Editing an antibody Fv against a fish pyrin domain protein

A helical glutamate stands out at this site, ringed by polar side chains from the antibody's heavy chain. It belongs to the target, a pyrin domain-containing protein from Characoidei. Every structure here is computed, and each effect on binding is a model's judgment of the interface, not a measurement.

Target: MNIYSDYYTALEELNAEELKRFQWHLVQGVLDGKPPMAKVKVEGVSLDETVTQLMQFYDDKVAVNVTMTALRRMNQNQLARQLDQVLISGNGPPSSPSVTCNP

Starting Fv: VH: DVQLQESGPGLVKPSQSLSLTCTVTGYSGNSIEQWNWIRQFPGNKLEWMGYITQKGKIHYNPSLKSRISITRDTSKNQFFLQLNSVTTEDTATYYCAILRSSTNYWGQGTLVTVSA VL: DIVLTQSPTIMSVSPGEKVTLTCSASSSIGPYQLYWYQQKPGSSPKVWIYSASNLASGVPARFSGSGSGTSYSLTISSMEAEDAASYFCLQRVGPYLTFGGGTKLELK

Backbone model:
């Protein structure tokens, strides 16, 4: 279901400052009722290690939601949509883009 | 259906550059992808050469980094390999590929022979 | 740099027998980073198993993958003629991909 290379491919489009911002969101916590990631695990680490730690810390469904929510909070809505299409759709034909409206 | 086709000269002389084109058809261009070059030597050993991303980030195999260039023309759904200063050790079948963890699209491969 | 070693280079197996192919890494790798590819003569490689244990689409249920750390395996519970092919393990660490040397699986 969740695949390391799909996370890596999406998140590598972030520049260095954007990656630091993504890691900051993982430490702050992005989903109600789910623990945030430990600062020592993700702060200042490579993208590769960030993805590895993310997938080890959360189960598949939570990891997707945490990633999508963090990206949307960073105004990375196109990356979030593209990753959602890859992870939720799997091997199927391209699906229609998801549109999320937030207050 | 996504299809990839390699094209370029099948014979290159030592010290010259190898140049290949991958033409992609059936691809909408709306997803996140890594556009790879991979080669297979006589004796079947596979070597990843590098990729370019949708937004144009590039990563090369460190063993090739001084000699390789990968570029893209999004208007033609094409991406390109240039390998400089080739030797007979660069003789291989060259593949272009779009790699997803659970589904891959590969070209048929093109043999490039480096000989005097 | 991680080196992936596959042994043996060639394996001959009778129909119906269990097959186990191994991939050894020079240093520890995570299962999410380990893939298996199948390649038949005259064809390009195809992803067969991803993240060490997940079958790619269309892969028969007789295939399985397992392992952790430095030791990973691809298993065929009962060899069939169509399974004769070369099998490569692959590691992805960040952007970098490294292939093992491959094992050619032949039908006896």
């Amino acid at each position: 279901m969740n695949i390391y290379s799909d996370y890596y491919t999406a998140l590598e489009e972030l520049n260095a400052e954007e990656l630091k911002r993504f890691q900051w969101h993982l430490v702050q916590g992005v989903l109600d009722g789910k623990p945030p990631m430990a600062k020592v695990k993700v702060e200042g680490v490579s993208l590769d290690e960030t993805v590895t730690q993310l997938m080890q810390f959360y189960d598949d469904k939570v990891a997707v939601n945490v990633t999508m929510t963090a990206l949307r909070r960073m105004n990375q809505n196109q990356l979030a949509r593209q990753l959602d299409q890859v992870l939720i759709s799997g091997n199927g034909p391209p699906s229609s883009p998801s549109v999320t409206c937030n207050p | 259906d996504v299809q990839l086709q390699e094209s370029g000269p099948g014979l290159v002389k030592p010290s010259q550059s190898l140049s290949l084109t991958c033409t992609v058809t059936g691809y909408s261009g709306n997803s996140i992808e890594q556009w790879n070059w991979i080669r297979q030597f006589p004796g079947n050993k596979l070597e990843w050469m590098g990729y370019i991303t949708q937004k144009g980030k590039i990563h090369y195999n460190p063993s090739l980094k001084s000699r390789i260039s990968i570029t893209r023309d999004t208007s033609k759904n094409q991406f390109f390999l240039q390998l400089n200063s080739v030797t007979t050790e660069d003789t291989a079948t060259y593949y272009c590929a779009i790699l997803r963890s659970s589904t891959n699209y590969w070209g048929q491969g093109t043999l490039v022979t480096v000989s005097a | 740099d991680i080196v992936l070693t596959q042994s043996p280079t060639i394996m001959s197996v009778s129909p119906g027998e269990k097959v186990t192919l191994t991939c050894s890494a020079s240093s520890s790798i995570g299962p999410y980073q380990l893939y298996w590819y199948q390649q038949k003569p005259g064809s390009s490689p195809k992803v067969w198993i991803y993240s060490a244990s997940n079958l790619a689409s269309g892969v028969p249920a007789r295939f399985s993958g397992s392992g952790s750390g430095t030791s990973y395996s691809l298993t065929i519970s009962s060899m069939e003629a169509e399974d004769a092919a070369s099998y490569f393990c692959l590691q992805r660490v960040g952007p970098y991909l490294t292939f093992g040397g491959g094992t050619k699986l032949e039908l006896k």

Numbering runs sequentially along each chain. That glutamate is target Glu12. Each candidate is built on the baseline, meaning the best design so far.

Candidate 1. Heavy Tyr51Met replaces a CDR-H2 tyrosine that lies against target Glu12 and hydrogen-bonds to it. Predicted binding deteriorates, and the edit is dropped. The complex cannot be placed reliably, so there are no new contacts to read. Methionine has neither the ring nor the hydroxyl, and the carboxylate probably misses its partner.

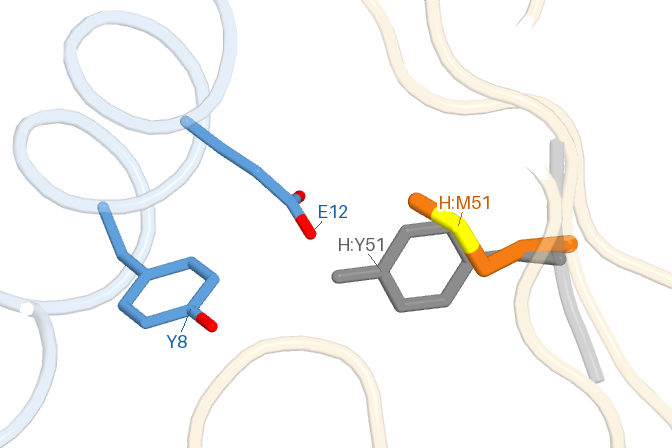
Heavy Tyr51Met near target Tyr8 and Glu12, with the old side chain gray, the new one orange and target residues blue, as in all close-ups. Each close-up shows one of several predicted models, with close polar atoms joined by dashes; the text follows the consensus of the predictions, so the two can differ.

Candidate 2. Light Tyr35Asp/Pro95Asp changes a CDR-L1 tyrosine grazing target Ile3 and Ser5, and a CDR-L3 proline resting on target Tyr8. Swapped into the baseline, the pair leaves modelled binding about the same and is not kept. Light Asp35 makes no lasting contact, while light Asp95 hydrogen-bonds to target Tyr8 through backbone, perhaps offsetting the lost packing.

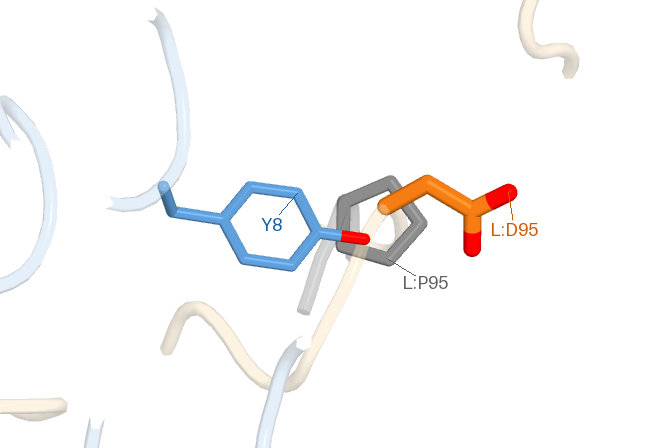
Light Pro95Asp beside target Tyr8.

Candidate 3. Heavy Ile32Thr/Arg100Glu alters a CDR-H1 isoleucine nestled against target Thr9, Ala10 and Gln82, and a CDR-H3 arginine with no steady contact. The predicted interface is much less stable, so the baseline stays. No dependable pose emerges. Threonine offers less hydrophobic surface, and the charge reversal could put an acid near target Asp6. Either might be responsible.

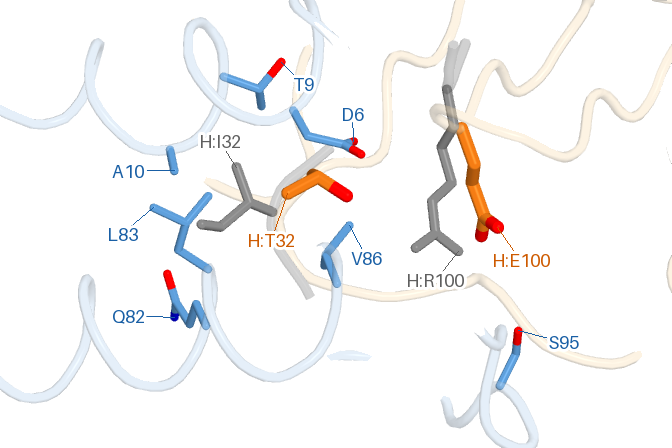
Heavy Ile32Thr/Arg100Glu with target Asp6, Thr9, Ala10, Gln82 and Val86.

Candidate 4. Light Tyr32Arg/Tyr35Met replaces two CDR-L1 tyrosines, the first leaning on target Met55, the second skimming target Ile3 and Ser5. The target is predicted to be engaged about as well as by the baseline, which stands. Light Arg32 still lies along target Met55 and hydrogen-bonds to its backbone, while light Met35 has no regular partner. Light Gly94 loses its bond to target Asp48, so gains and losses may cancel.

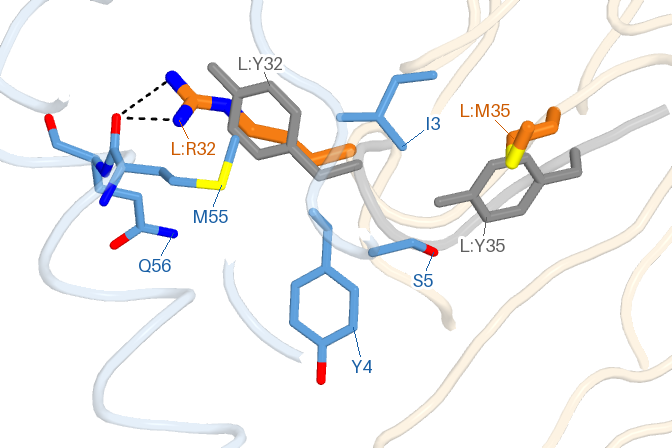
Light Tyr32Arg/Tyr35Met with target Ile3, Ser5 and Met55.

Candidate 5. Heavy Arg100Gly with light Gly94Arg removes the unengaged CDR-H3 arginine and enlarges a CDR-L3 glycine that makes backbone hydrogen bonds with target Tyr4 and Asp48. Computed binding deteriorates sharply, and both edits are discarded. The pose is uncertain. A glycine this close to the target may leave no room for a side chain, though losing heavy Arg100 could matter as much.

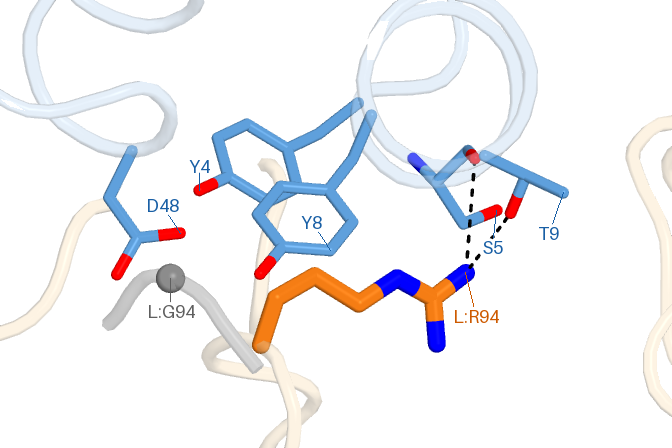
Light Gly94Arg near target Tyr4, Ser5 and Asp48.

Candidate 6. Heavy Thr103Gln with light Tyr32Phe changes a CDR-H3 residue lacking steady contact and the tyrosine on target Met55. These edits do not appreciably alter predicted binding and are left behind. Heavy Gln103 just reaches target Gly90, and light Phe32 covers target Met55 and Gln56. The tyrosine's hydroxyl seems dispensable, as suits a contact with nonpolar methionine.

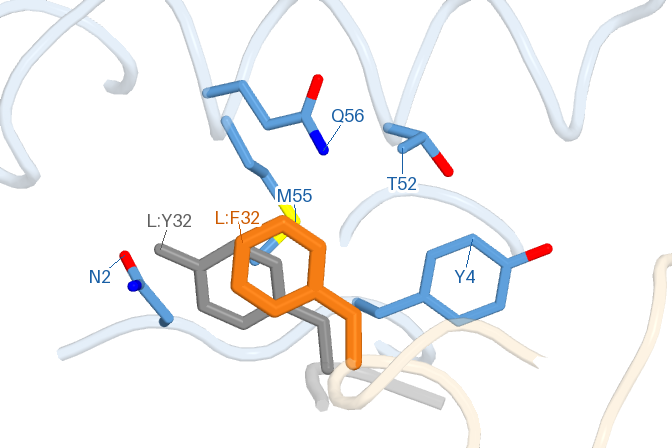
Light Tyr32Phe with target Tyr4, Met55 and Gln56.

Candidate 7. Light Ser51Arg replaces a CDR-L2 serine in glancing contact with target Ile3. The modelled interface is far less stable, so serine stays. There is no trustworthy pose to inspect, but a long, charged side chain plausibly crowds the target's N-terminus. A faint contact need not mean spare room.

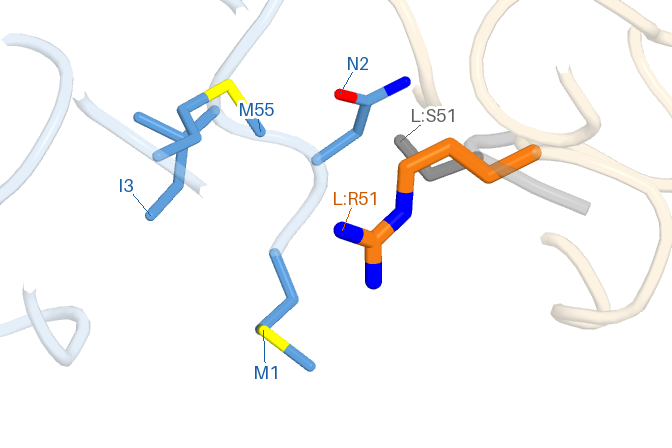
Light Ser51Arg beside target Met1, Asn2 and Ile3.

Candidate 8. Heavy Tyr51Phe with light Gly94Leu changes the tyrosine bonded to target Glu12 and the glycine bonded to target Tyr4 and Asp48. In the prediction, the target is engaged worse than by the baseline, and neither edit survives. The binder's placement is unresolved. A missing hydroxyl would fit candidate 1, and crowding at light 94 would fit candidate 5, but the pairing cannot separate them.

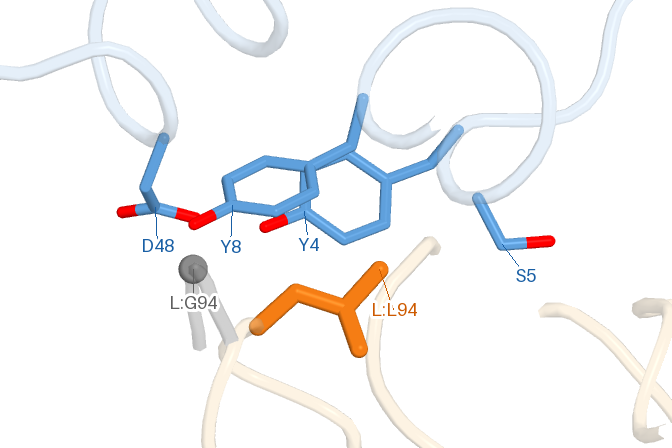
Light Gly94Leu near target Tyr4, Tyr8 and Asp48.

Candidate 9. Heavy Ile32Trp/Lys55Arg enlarges the isoleucine on target Thr9, Ala10 and Gln82, and swaps a CDR-H2 lysine that meets target Glu13 through packing and a backbone hydrogen bond. Expected binding remains comparable, so the baseline holds. Heavy Trp32 keeps the same partners, suggesting room for hydrophobic bulk. Heavy Arg55 retains target Glu13, touches target Leu79 and hydrogen-bonds to target Gln76, without evident net benefit.

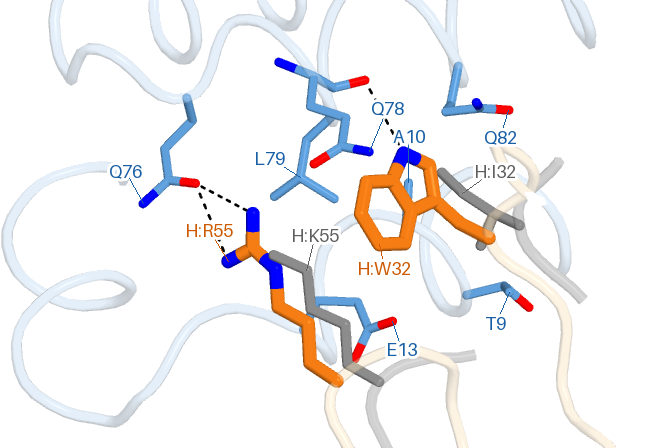
Heavy Ile32Trp/Lys55Arg with target Thr9, Ala10, Glu13, Gln76, Leu79 and Gln82.

Candidate 10. Heavy Arg100Leu with light Ser51Tyr replaces the arginine without a steady partner and the serine brushing target Ile3. The combination severely impairs predicted binding and is set aside. No convincing pose results. Bulk at light 51 is again suspect, but so is losing heavy Arg100.

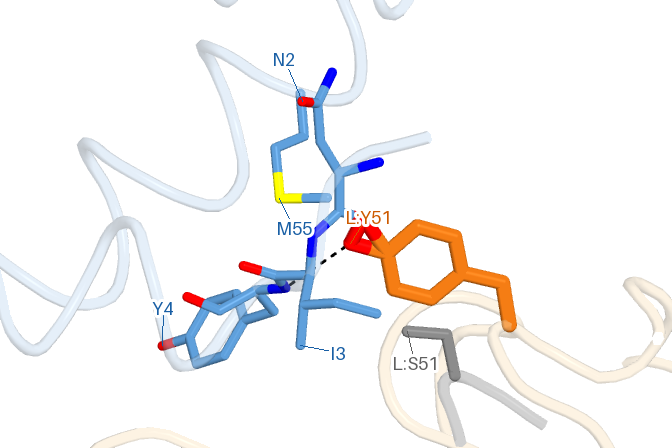
Light Ser51Tyr near target Asn2, Ile3 and Tyr4.

Candidate 11. Light Asn54Tyr/Val93Lys changes a CDR-L2 asparagine with no consistent contact and a CDR-L3 valine at the fringe of target Tyr4 and Asp48. The interface is predicted to be more stable, and this becomes the baseline. Light Tyr54 settles against target Met1, and light Lys93 forms a salt bridge with target Asp48. A ring suits methionine and a cation suits aspartate, so either or both may help.

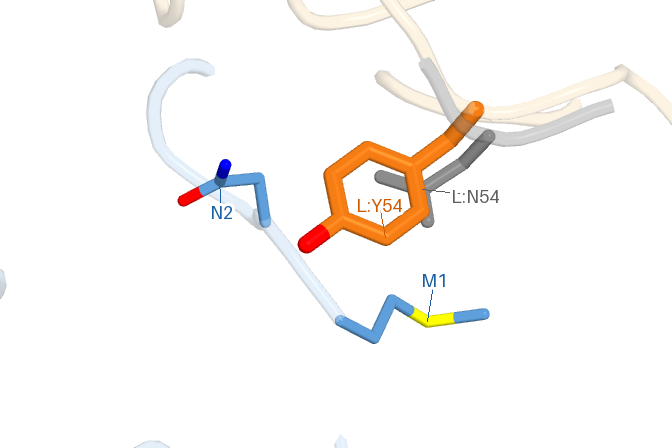
Light Asn54Tyr beside target Met1 and Asn2.

Candidate 12. Heavy Ser31Thr adds a methyl group to a CDR-H1 serine that only grazes target Gln82. The target is modelled as better engaged than by the baseline, and the edit is carried forward. Heavy Thr31 rests on target Gln85 and Val86, and heavy Ile32 picks up target Glu13. The extra packing apparently outweighs losing heavy Asn30's backbone bond to target Gln82 and light Tyr54's contact with target Met1.

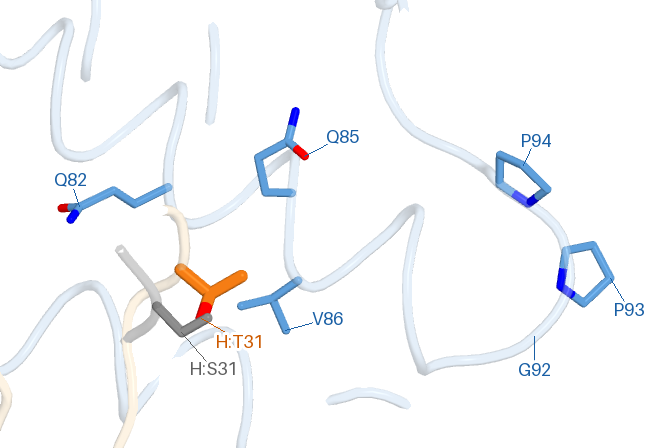
Heavy Ser31Thr with target Gln82, Gln85 and Val86.

Candidate 13. Heavy Ile32Lys with light Tyr32Asp puts charges in place of the isoleucine, now touching target Thr9, Ala10, Glu13, Leu79 and Gln82, and the tyrosine on target Tyr4 and Met55. Predicted binding deteriorates greatly, and the baseline is retained. Heavy Lys32 loses target Ala10 and Leu79, and light Asp32 loses target Met55. Both surrender nonpolar contact, the likely cost. Since arginine was tolerated at light 32, aspartate's shortness or negative charge may be the trouble there.

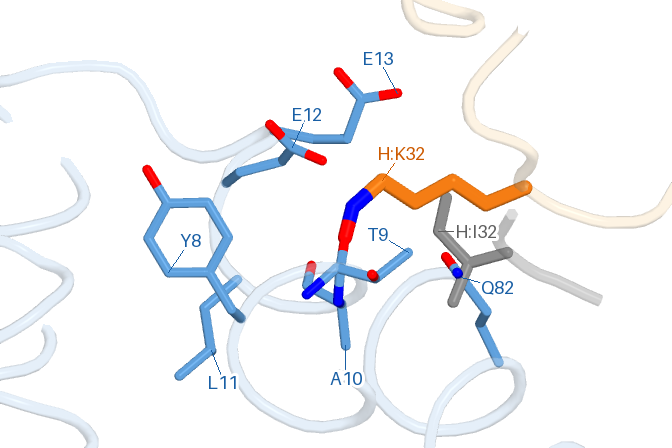
Heavy Ile32Lys with target Thr9, Ala10, Glu13 and Gln82.

Candidate 14. Heavy Thr31Ser/Arg100Phe reverts the threonine on target Gln85 and Val86 and replaces the arginine, which now also lies against target Val86. The swap strongly impairs computed binding and is not adopted. The pose shifts, with heavy Ser31 making only faint contact and heavy Phe100 still on target Val86. Undoing candidate 12 probably explains part of the drop, and phenylalanine cannot supply arginine's charge or hydrogen bonds.

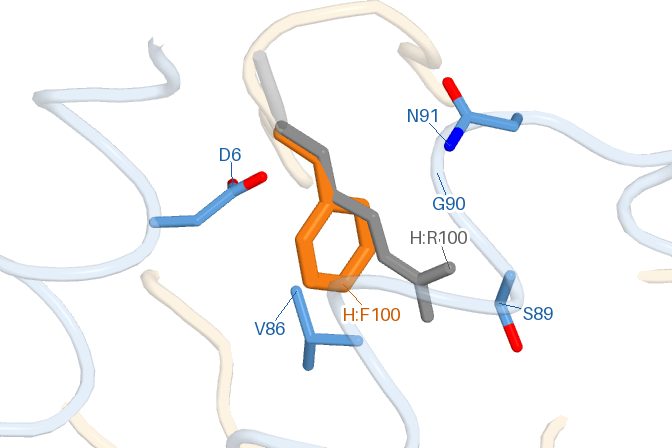
Heavy Arg100Phe near target Asp6, Val86 and Gly90.

Candidate 15. Heavy Glu33Gly/Thr103Ser trims a CDR-H1 glutamate skimming target Thr9 and Val86, and a CDR-H3 threonine skimming target Gly90 and Asn91. The predicted interface is more stable, making this the new baseline. Heavy Gly33 stays marginal, while heavy Ser103 fits against target Asn91. Heavy Tyr27 gains target Pro93 and heavy Asn30 regains its bond to target Gln82, though heavy Thr31 loses target Val86 and heavy Ile32 trades target Thr9 and Glu13 for Leu83. Smaller side chains may let the loops resettle, but neither edit is tested alone.

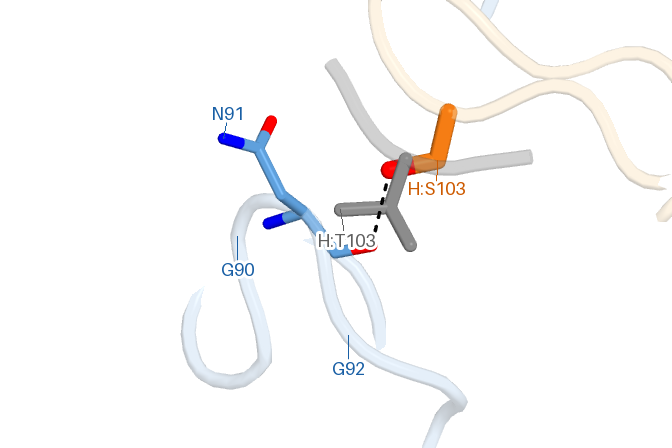
Heavy Thr103Ser beside target Gly90, Asn91 and Gly92.

The best design overall is candidate 15, carrying heavy Ser31Thr/Glu33Gly/Thr103Ser and light Asn54Tyr/Val93Lys. It is predicted to bind far better than the start, with a confidently modelled interface.

Final Fv: VH: DVQLQESGPGLVKPSQSLSLTCTVTGYSGNTIGQWNWIRQFPGNKLEWMGYITQKGKIHYNPSLKSRISITRDTSKNQFFLQLNSVTTEDTATYYCAILRSSSNYWGQGTLVTVSA VL: DIVLTQSPTIMSVSPGEKVTLTCSASSSIGPYQLYWYQQKPGSSPKVWIYSASYLASGVPARFSGSGSGTSYSLTISSMEAEDAASYFCLQRKGPYLTFGGGTKLELK

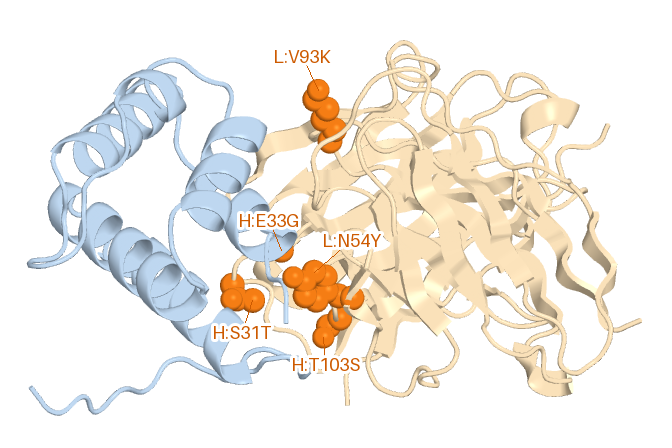
The final complex, with the target pale blue, the binder pale orange and side chains differing from the start as orange spheres.

So what does this target want? The predictions favor hydrogen-bonding partners around target Glu12 and Glu13, notably heavy Tyr51, supported by heavy Gln34, Thr53, Lys55 and Lys57. They favor a hydrophobic residue at heavy 32, which ends up against target Ala10, Leu83 and Val86, and threonine over serine at heavy 31. Heavy Arg100 looks worth keeping: in the final model it forms a salt bridge with target Asp6 and hydrogen-bonds to the backbone of target Val86 and Gly90. Every candidate replacing it fares far worse, although each carries a second edit.

On the light chain, the predictions favor an aromatic or long side chain at 32, against target Met55. Tyrosine at light 54, by the target's N-terminus, and lysine at light 93, by target Asp48, are favored as a pair, though the final model shows the lysine only packing there. Small residues at heavy 33 and 103 are likewise favored together. The models argue against bulk at light 51 and, less certainly because those edits are paired, against bulk at light 94, polar residues at heavy 32 and aspartate at light 32.